# Shaping a helical binder around a tryptophan

A tryptophan, with its broad aromatic ring, sits among leucines and a methionine on a helical face of our target, a RelA/SpoT domain-containing protein from Eubacteriales.

Target sequence: MGWKLPEYSKGQIINAGKKIKDTATSFEESKEALMIIDNWRASHAFPLQVIYCHLKRKYDKPNFIVAQRLKRLDSIVKKLEREPTMSLWTMQDLGGCRVVVPTINEVYDAAKKYKSSRVRHILKKECDYIQQPKRSGYRSYHLVYQYQSDTKETYNRNMLIEIQVRTHLQHLWATAVETMGLFTKQA

Starting minibinder: MKLSEKEVELVLKALMKVLEGDGKEALKILDKYEKFVDKNSENQLKVLAAFLKELVKEGITPEEDPVYYKGLDEAYNEIMELYKKR

Here is the predicted structure of the unmutated complex.
């Protein structure tokens, strides 16, 4: 059976995100907030799987790699604490797909090809971090889609799935920087 | 997590050779690193080593990508600092 449905209102989700950041929140209130946050997180798994499978079929080519990740609950909480103005409702990376391709030209071709797809999902944001790399040297092409379905309408909410398209080299760098950050913080 | 002193030494040597523009020597050191590292372990430096190898094989120079090389220089200093935390 398995797929989690989104069980809470927009207001409840926003409030849970605020409560988990608030140092005055009681233990019992924090437990309740975490249940709501975890349900919202887990409910992205189905829209994520749909988009992931579409990417797998579309990019079934030698040396193209498609992967998916549902953000961990502790990572969501840490991000909310780190970014005080961030709303859980608008967080874009709860469900993420990654398309790793051999060349920069293929990154742009893949992004263009997916955008020209006849899908009901709504493109909400597009960022070219290859032309404008982040300070760390992070490079990727980002597409953020809002999931839409005629048959699974329960998920027709603000369910954002982030698609990251990058080269193998760009992916190695992104992963290395993330890993080194963990060592630095733990030391 | 603690890193093996040998693993850190090999990656730092390879990284320095990349920064110096000696890709051939960097690849030799990276080959030694790969033979030393447990194939089943999840070592954080494995990804950096893989990046260095791919960077050299693609022939990317500081002039072609100064952002990567600035990041590599910073990574060298950060690993040195972490390793010398005594």
């Amino acid at each position: 059976m398995g797929w989690k449905l989104p069980e809470y209102s927009k207001g409840q989700i926003i409030n849970a995100g605020k409560k988990i950041k608030d140092t005055a929140t009681s233990f019992e209130e924090s437990k309740e907030a975490l249940m709501i946050i975890d349900n919202w997180r887990a409910s992205h798994a189905f829209p994520l799987q749909v988009i992931y499978c579409h990417l797998k079929r579309k990019y079934d080519k030698p040396n193209f790699i498609v992967a998916q990740r549902l953000k961990r609950l502790d990572s969501i909480v840490k991000k909310l604490e780190r970014e005080p103005t961030m709303s859980l409702w608008t967080m874009q990376d709860l469900g993420g797909c990654r398309v790793v391709v051999p060349t920069i030209n293929e990154v742009y071709d893949a992004a263009k090809k997916y955008k020209s797809s006849r899908v009901r999902h709504i493109l909400k944001k597009e960022c070219d971090y290859i032309q404008q790399p982040k300070r760390s040297g992070y490079r990727s092409y980002h597409l953020v889609y809002q999931y839409q379905s005629d048959t699974k309408e329960t998920y027709n909410r603000n369910m954002l799935i982030e698609i990251q398209v990058r080269t193998h080299l760009q992916h190695l760098w992104a992963t290395a920087v993330e890993t080194m950050g963990l060592f630095t913080k733990q030391a | 997590m603690k890193l093996s002193e040998k693993e850190v030494e090999l990656v730092l040597k390879a990284l320095m050779k990349v920064l110096e523009g000696d890709g051939k020597e960097a690849l030799k050191i990276l080959d030694k690193y790969e033979k030393f590292v447990d194939k089943n372990s999840e070592n954080q430096l494995k990804v950096l080593a893989a990046f260095l190898k791919e960077l050299v094989k693609e022939g990317i120079t500081p002039e072609e990508d100064p952002v990567y090389y600035k990041g590599l220089d910073e990574a060298y200093n950060e690993i040195m600092e972490l390793y010398k935390k005594r």

Residues numbered up to 86 belong to the binder, and higher numbers, including that tryptophan, W173, to the target. Binder helices 3 and 4 face the site. Every structure and binding outcome here is computed, not measured. Each step modifies the reference, meaning the best design so far.

## 1. Positions 1, 51, 71 and 79

The variant with M1→Q, F51→M, G71→Q and I79→M is predicted to perform far worse than the reference. F51, on helix 3, rests against L169, L172 and W173, and I79 against M180. The variant has no reliable pose, but flexible methionine plausibly fills these spaces less well than a ring or a branched chain.

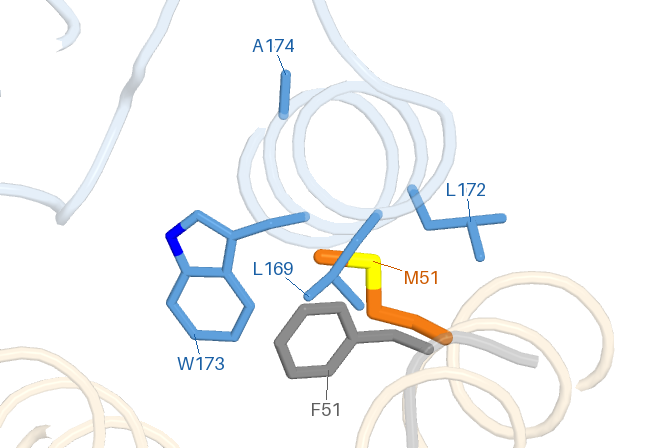
F51→M overlaid on the reference pose, with the old side chain gray, the new one orange and target L169, L172 and W173 blue. Here and below, any dashes link polar atoms that lie close in one sampled model; the text follows the consensus of the predictions, so the two can differ.

## 2. Positions 45, 51 and 67

For L45→F, F51→L and V67→G, the predicted result is a large loss, with no dependable placement. L45 and V67 only graze the target, so suspicion falls on F51: leucine is hydrophobic but lacks its flat ring. Glycine could also destabilize helix 4.

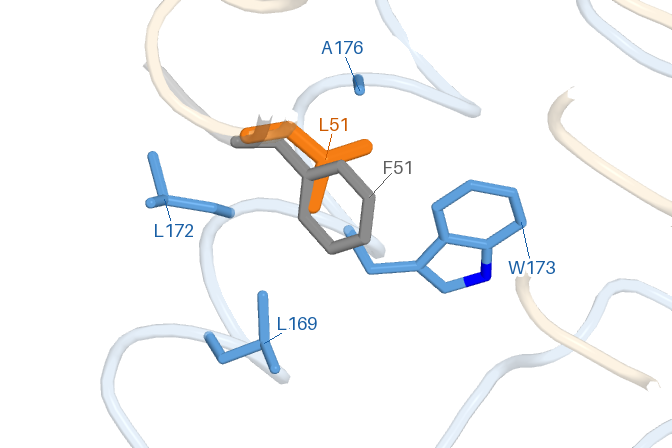
F51→L beside target L169, L172 and W173.

## 3. Positions 3 and 75

With L3→Y and A75→I, the complex is expected to be more stable. On helix 4, A75 makes no lasting contact, whereas I75 reaches W173 and probably covers more of its ring. Loop position 3 stays clear of the target, and V47 loses contact with L172. Both replacements enter the reference.

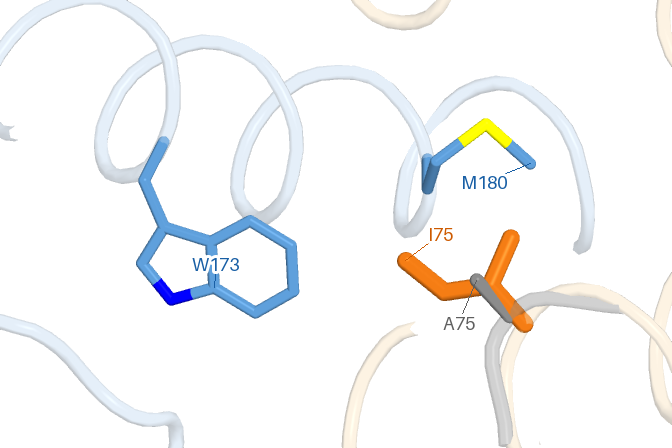
A75→I near target W173 and M180.

## 4. Positions 47, 48, 68 and 75

Combining V47→N, L48→I, Y68→R and I75→L gives far poorer predicted binding and no trustworthy pose. Y68, on helix 4, lies against L169, W173 and R139, and hydrogen-bonds to the last. An arginine here may repel R139, while asparagine puts a polar group where V47 meets T175 and A176.

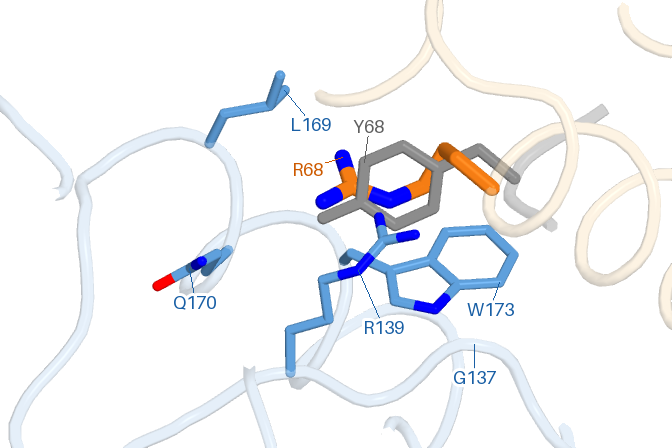
Y68→R among target R139, L169 and W173.

## 5. Positions 2, 44, 68 and 71

Modelled binding drops sharply with K2→S, Q44→W, Y68→M and G71→W. Q44 touches T179; W44 adds A176, M180, F183 and a hydrogen bond to the A176 backbone. W71 reaches W173 and V177, and S2 meets Q186. However, M68 loses R139, L72 and I75 leave W173, and I79 leaves M180. The new bulk appears to displace useful packing.

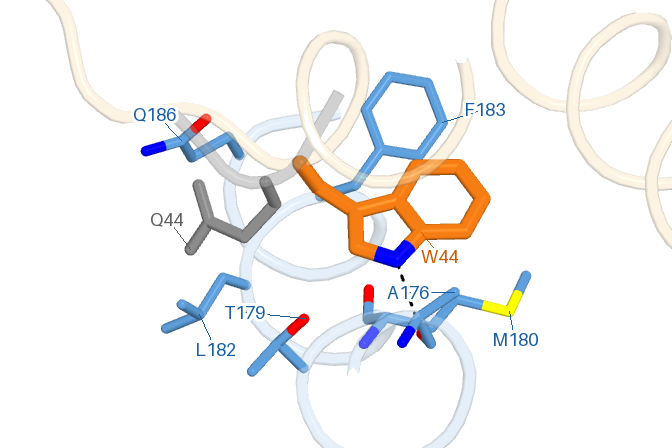
Q44→W near target A176, T179, M180 and F183.

## 6. Positions 51, 54, 65 and 67

Given F51→I, E54→N, D65→A and V67→I, the complex should be far less stable, according to the prediction. No reliable pose emerges. The set removes the F51 ring, shortens the side chain lying along H168 and L169, and deletes the charge behind loop residue D65's salt bridge to R139. Any of these could matter.

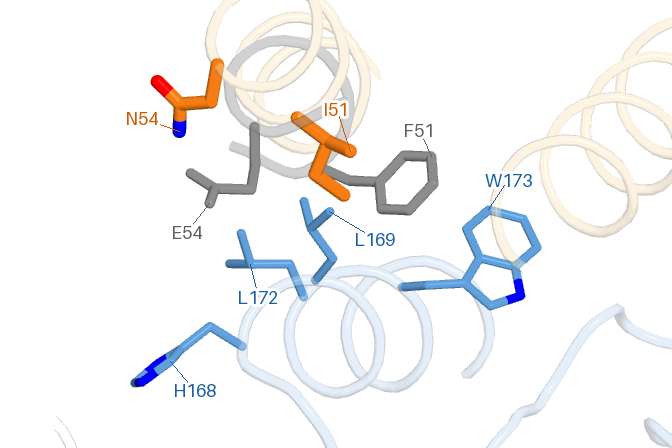
F51→I and E54→N beside target H168, L169, L172 and W173.

## 7. Positions 44, 47 and 68

The Q44→S, V47→S and Y68→D variant is predicted to fare far worse, and its position is uncertain. Serines offer little surface to T175, A176 and T179. Aspartate might pair with R139, but cannot cover L169 and W173 as tyrosine does.

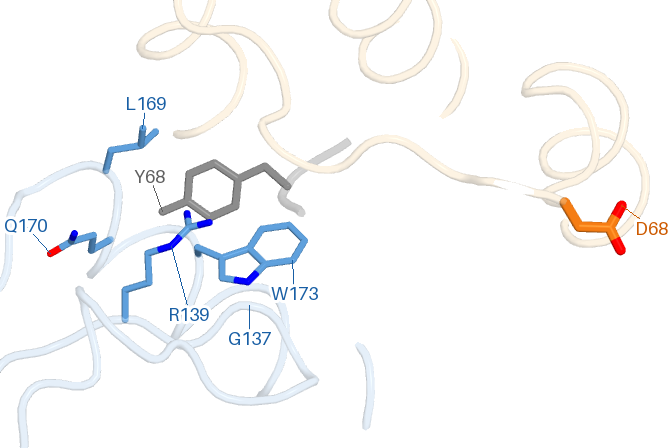
Y68→D overlaid on the reference pose near target R139, L169 and W173.

## 8. Positions 51, 75 and 79

For F51→L, I75→F and I79→V, the computed outcome is a heavy loss, without a credible pose. Position 51 again gives up its ring, and valine shortens the reach toward M180. Phenylalanine at 75 may crowd W173, so moving an aromatic group elsewhere need not compensate.

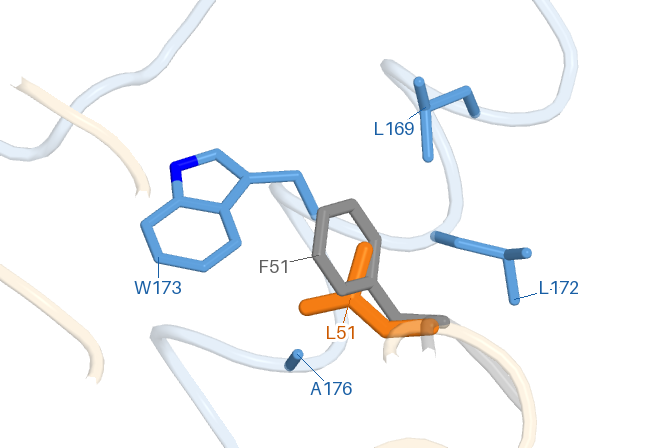
F51→L facing target L169, L172, W173 and A176.

## 9. Positions 55, 68 and 82

With L55→V, Y68→F and L82→I, the modelled complex is much less stable and has no settled arrangement. Phenylalanine keeps the ring but lacks the hydroxyl that probably bonds to R139. Valine may also fall short of L169, which L55 touches, so the hydroxyl's contribution is not isolated.

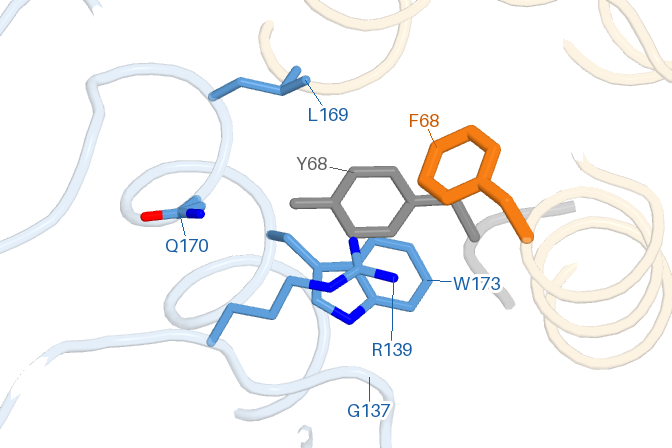
Y68→F overlaid on the reference pose beside target R139, L169 and W173.

## 10. Positions 1, 33 and 67

The M1→W, Y33→F and V67→L variant is predicted to outperform the reference. V67 only skims the target loop, whereas the longer L67 settles against P133 and G137. W1 reaches F183 and A187, where M1 had no stable contact. Position 33 stays outside the interface, and L55 loosens from L169. Nonpolar contact at both ends of the site plausibly explains the gain, and all three replacements are kept.

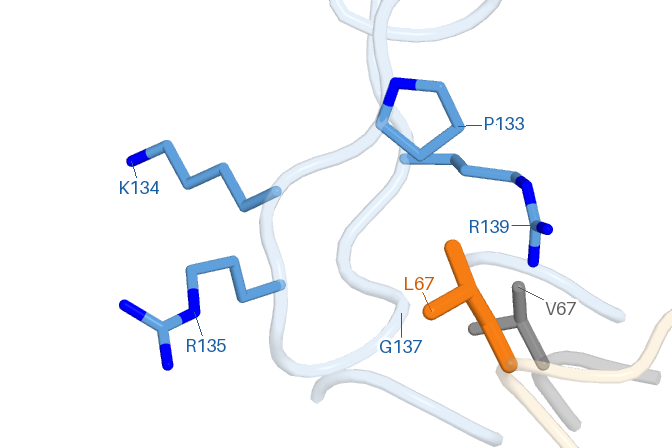
V67→L beside target P133, G137 and R139.

## 11. Positions 48, 55, 68 and 82

Predicted binding falls steeply with L48→K, L55→E, Y68→M and L82→F, leaving no dependable pose. Charges arrive beside nonpolar A176 and L169, where shedding water would be costly. Y68 loses its ring, and L82, now against T184 and A187, becomes bulkier.

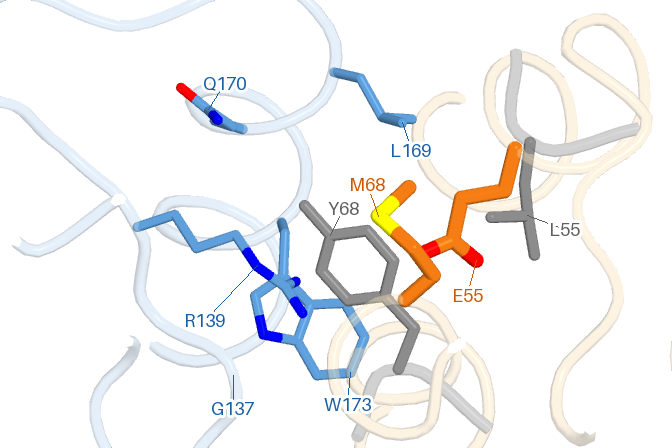
Y68→M and L55→E overlaid on the reference pose near target R139, L169 and W173.

## 12. Positions 71 and 72

If the binder takes G71→V and L72→F, the complex is expected to be far less stable. G71 brushes W173 and L72 lies against it. The variant cannot be placed reliably, but enlarging both neighbors may hold helix 4 away from the ring.

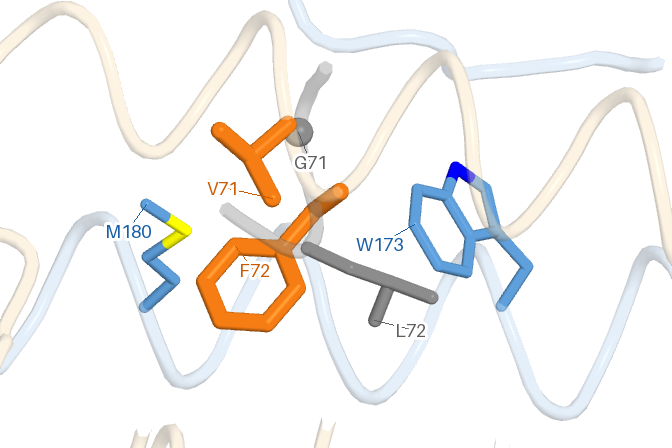
L72→F and G71→V near target W173 and M180.

## 13. Positions 44, 50 and 72

With Q44→N, A50→E and L72→D, the binder performs far worse in the model and finds no convincing pose. Carboxylates replace the nonpolar groups facing L172 and W173, probably an expensive burial of charge. Asparagine also shortens the reach to T179.

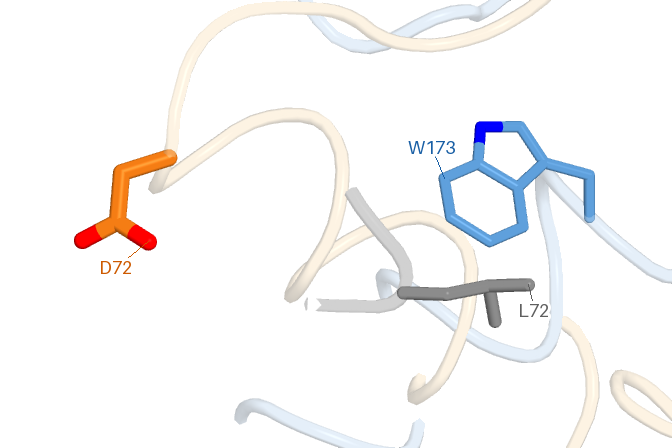
L72→D overlaid on the reference pose beside target W173.

## 14. Positions 13, 48, 78 and 82

For K13→E, L48→T, E78→Q and L82→A, the prediction is a gain. E78 only grazes M180 and T184, while neutral Q78 lies against M180. A82 meets F183 instead of T184 and A187. Position 48 remains marginal and 13 makes no contact. Less charge and bulk may let the end of helix 4 seat better, and all four are carried forward.

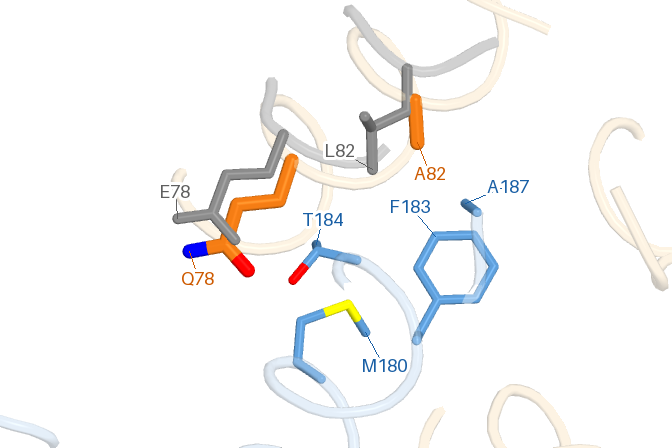
L82→A and E78→Q near target M180, F183, T184 and A187.

## 15. Positions 3, 65, 67 and 72

Adding Y3→W, D65→E, L67→M and L72→F is predicted to destabilize the complex greatly, and no clear pose results. By now Y3 touches F183 and hydrogen-bonds to Q186, a geometry tryptophan may not match. Glutamate preserves the charge facing R139 but changes its reach, methionine reshapes the contact with P133, and F72 may crowd W173.

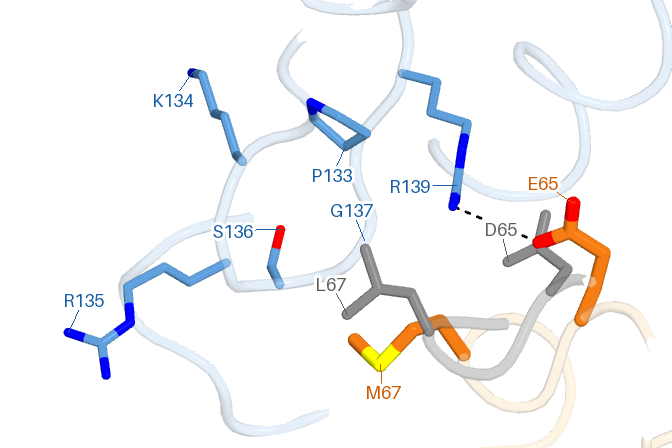
L67→M and D65→E beside target P133, G137 and R139.

## 16. Positions 58, 71 and 75

The E58→H, G71→S and I75→L variant does far worse in predicted binding. S71 touches W173 and hydrogen-bonds to the S136 backbone, and L75 adds M180 to its W173 contact. Yet H58 drifts from L169, as do E54 and Y68, and Q44 loses a hydrogen bond to Q186. These shifts may matter, though the contacts do not explain so large a drop.

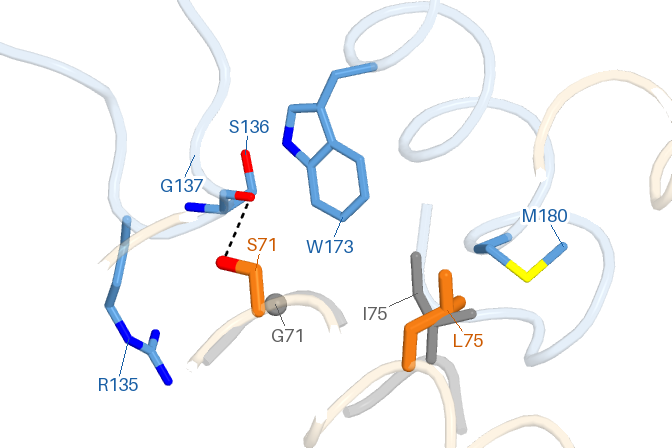
I75→L and G71→S near target S136, W173 and M180.

## 17. Positions 72 and 78

For L72→F and Q78→K, the computed result is a large loss, with no reliable placement. Phenylalanine again replaces the leucine against W173, consistent with limited room there. Lysine also brings a charge back beside M180.

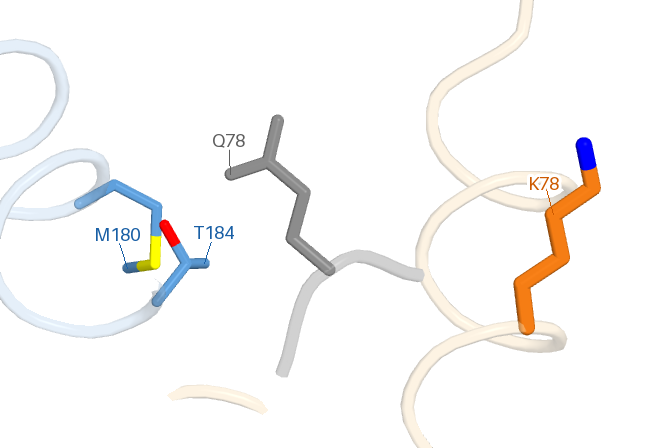
Q78→K overlaid on the reference pose near target M180 and T184.

## 18. Positions 54 and 65

With E54→L and D65→N, the complex is expected to be far less stable, and its pose is unresolved. Asparagine resembles aspartate in shape but cannot form the salt bridge to R139. Leucine might suit L169, yet it removes a polar group beside H168. Either change could be responsible.

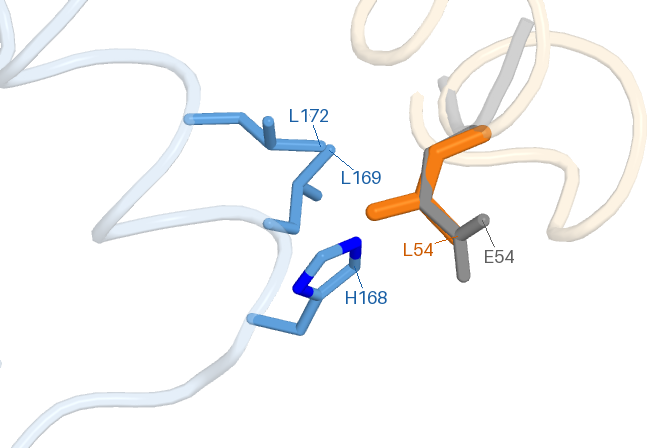
E54→L overlaid on the reference pose beside target H168, L169 and L172.

## What this target wants

The best design comes from step 14 and combines the replacements of steps 3, 10 and 14. It has a confidently modelled interface and far better predicted binding than the start.

Final sequence: WKYSEKEVELVLEALMKVLEGDGKEALKILDKFEKFVDKNSENQLKVTAAFLKELVKEGITPEEDPLYYKGLDEIYNQIMEAYKKR

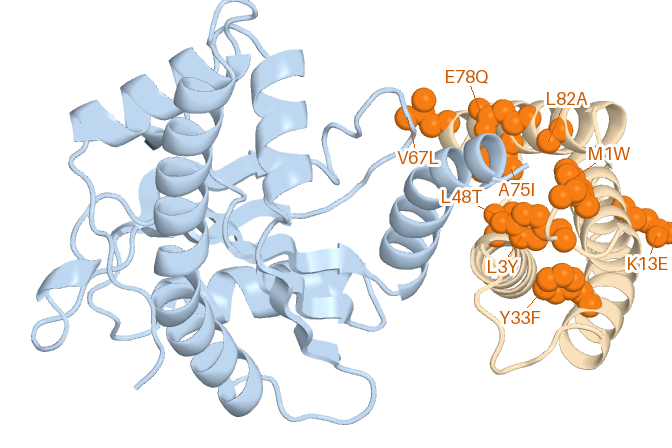
The final complex, with the target pale blue, the binder pale orange and side chains that differ from the start as orange spheres.

Because replacements always come in groups, each position's role is an inference. The predictions favor a hydrophobic center: aromatic F51 and Y68 against L169 and W173, aliphatic L72 and I75 against W173, and compact V47 and A50 near L172. Glycine at 71 seems to leave needed room.

At one edge, they favor acidic D65 paired with R139, L67 against P133 and G137, and E54 along H168 and L169. At the other, they favor neutral Q78 and nonpolar I79 against M180, small A82 beside F183, W1 against A187, and Y3 and Q44 as hydrogen-bond partners for Q186.

Avoid replacing the rings at 51 and 68, enlarging 71 or 72, burying charge against the hydrophobic face, or altering D65. In these models, added contacts seem to help only when the central packing survives.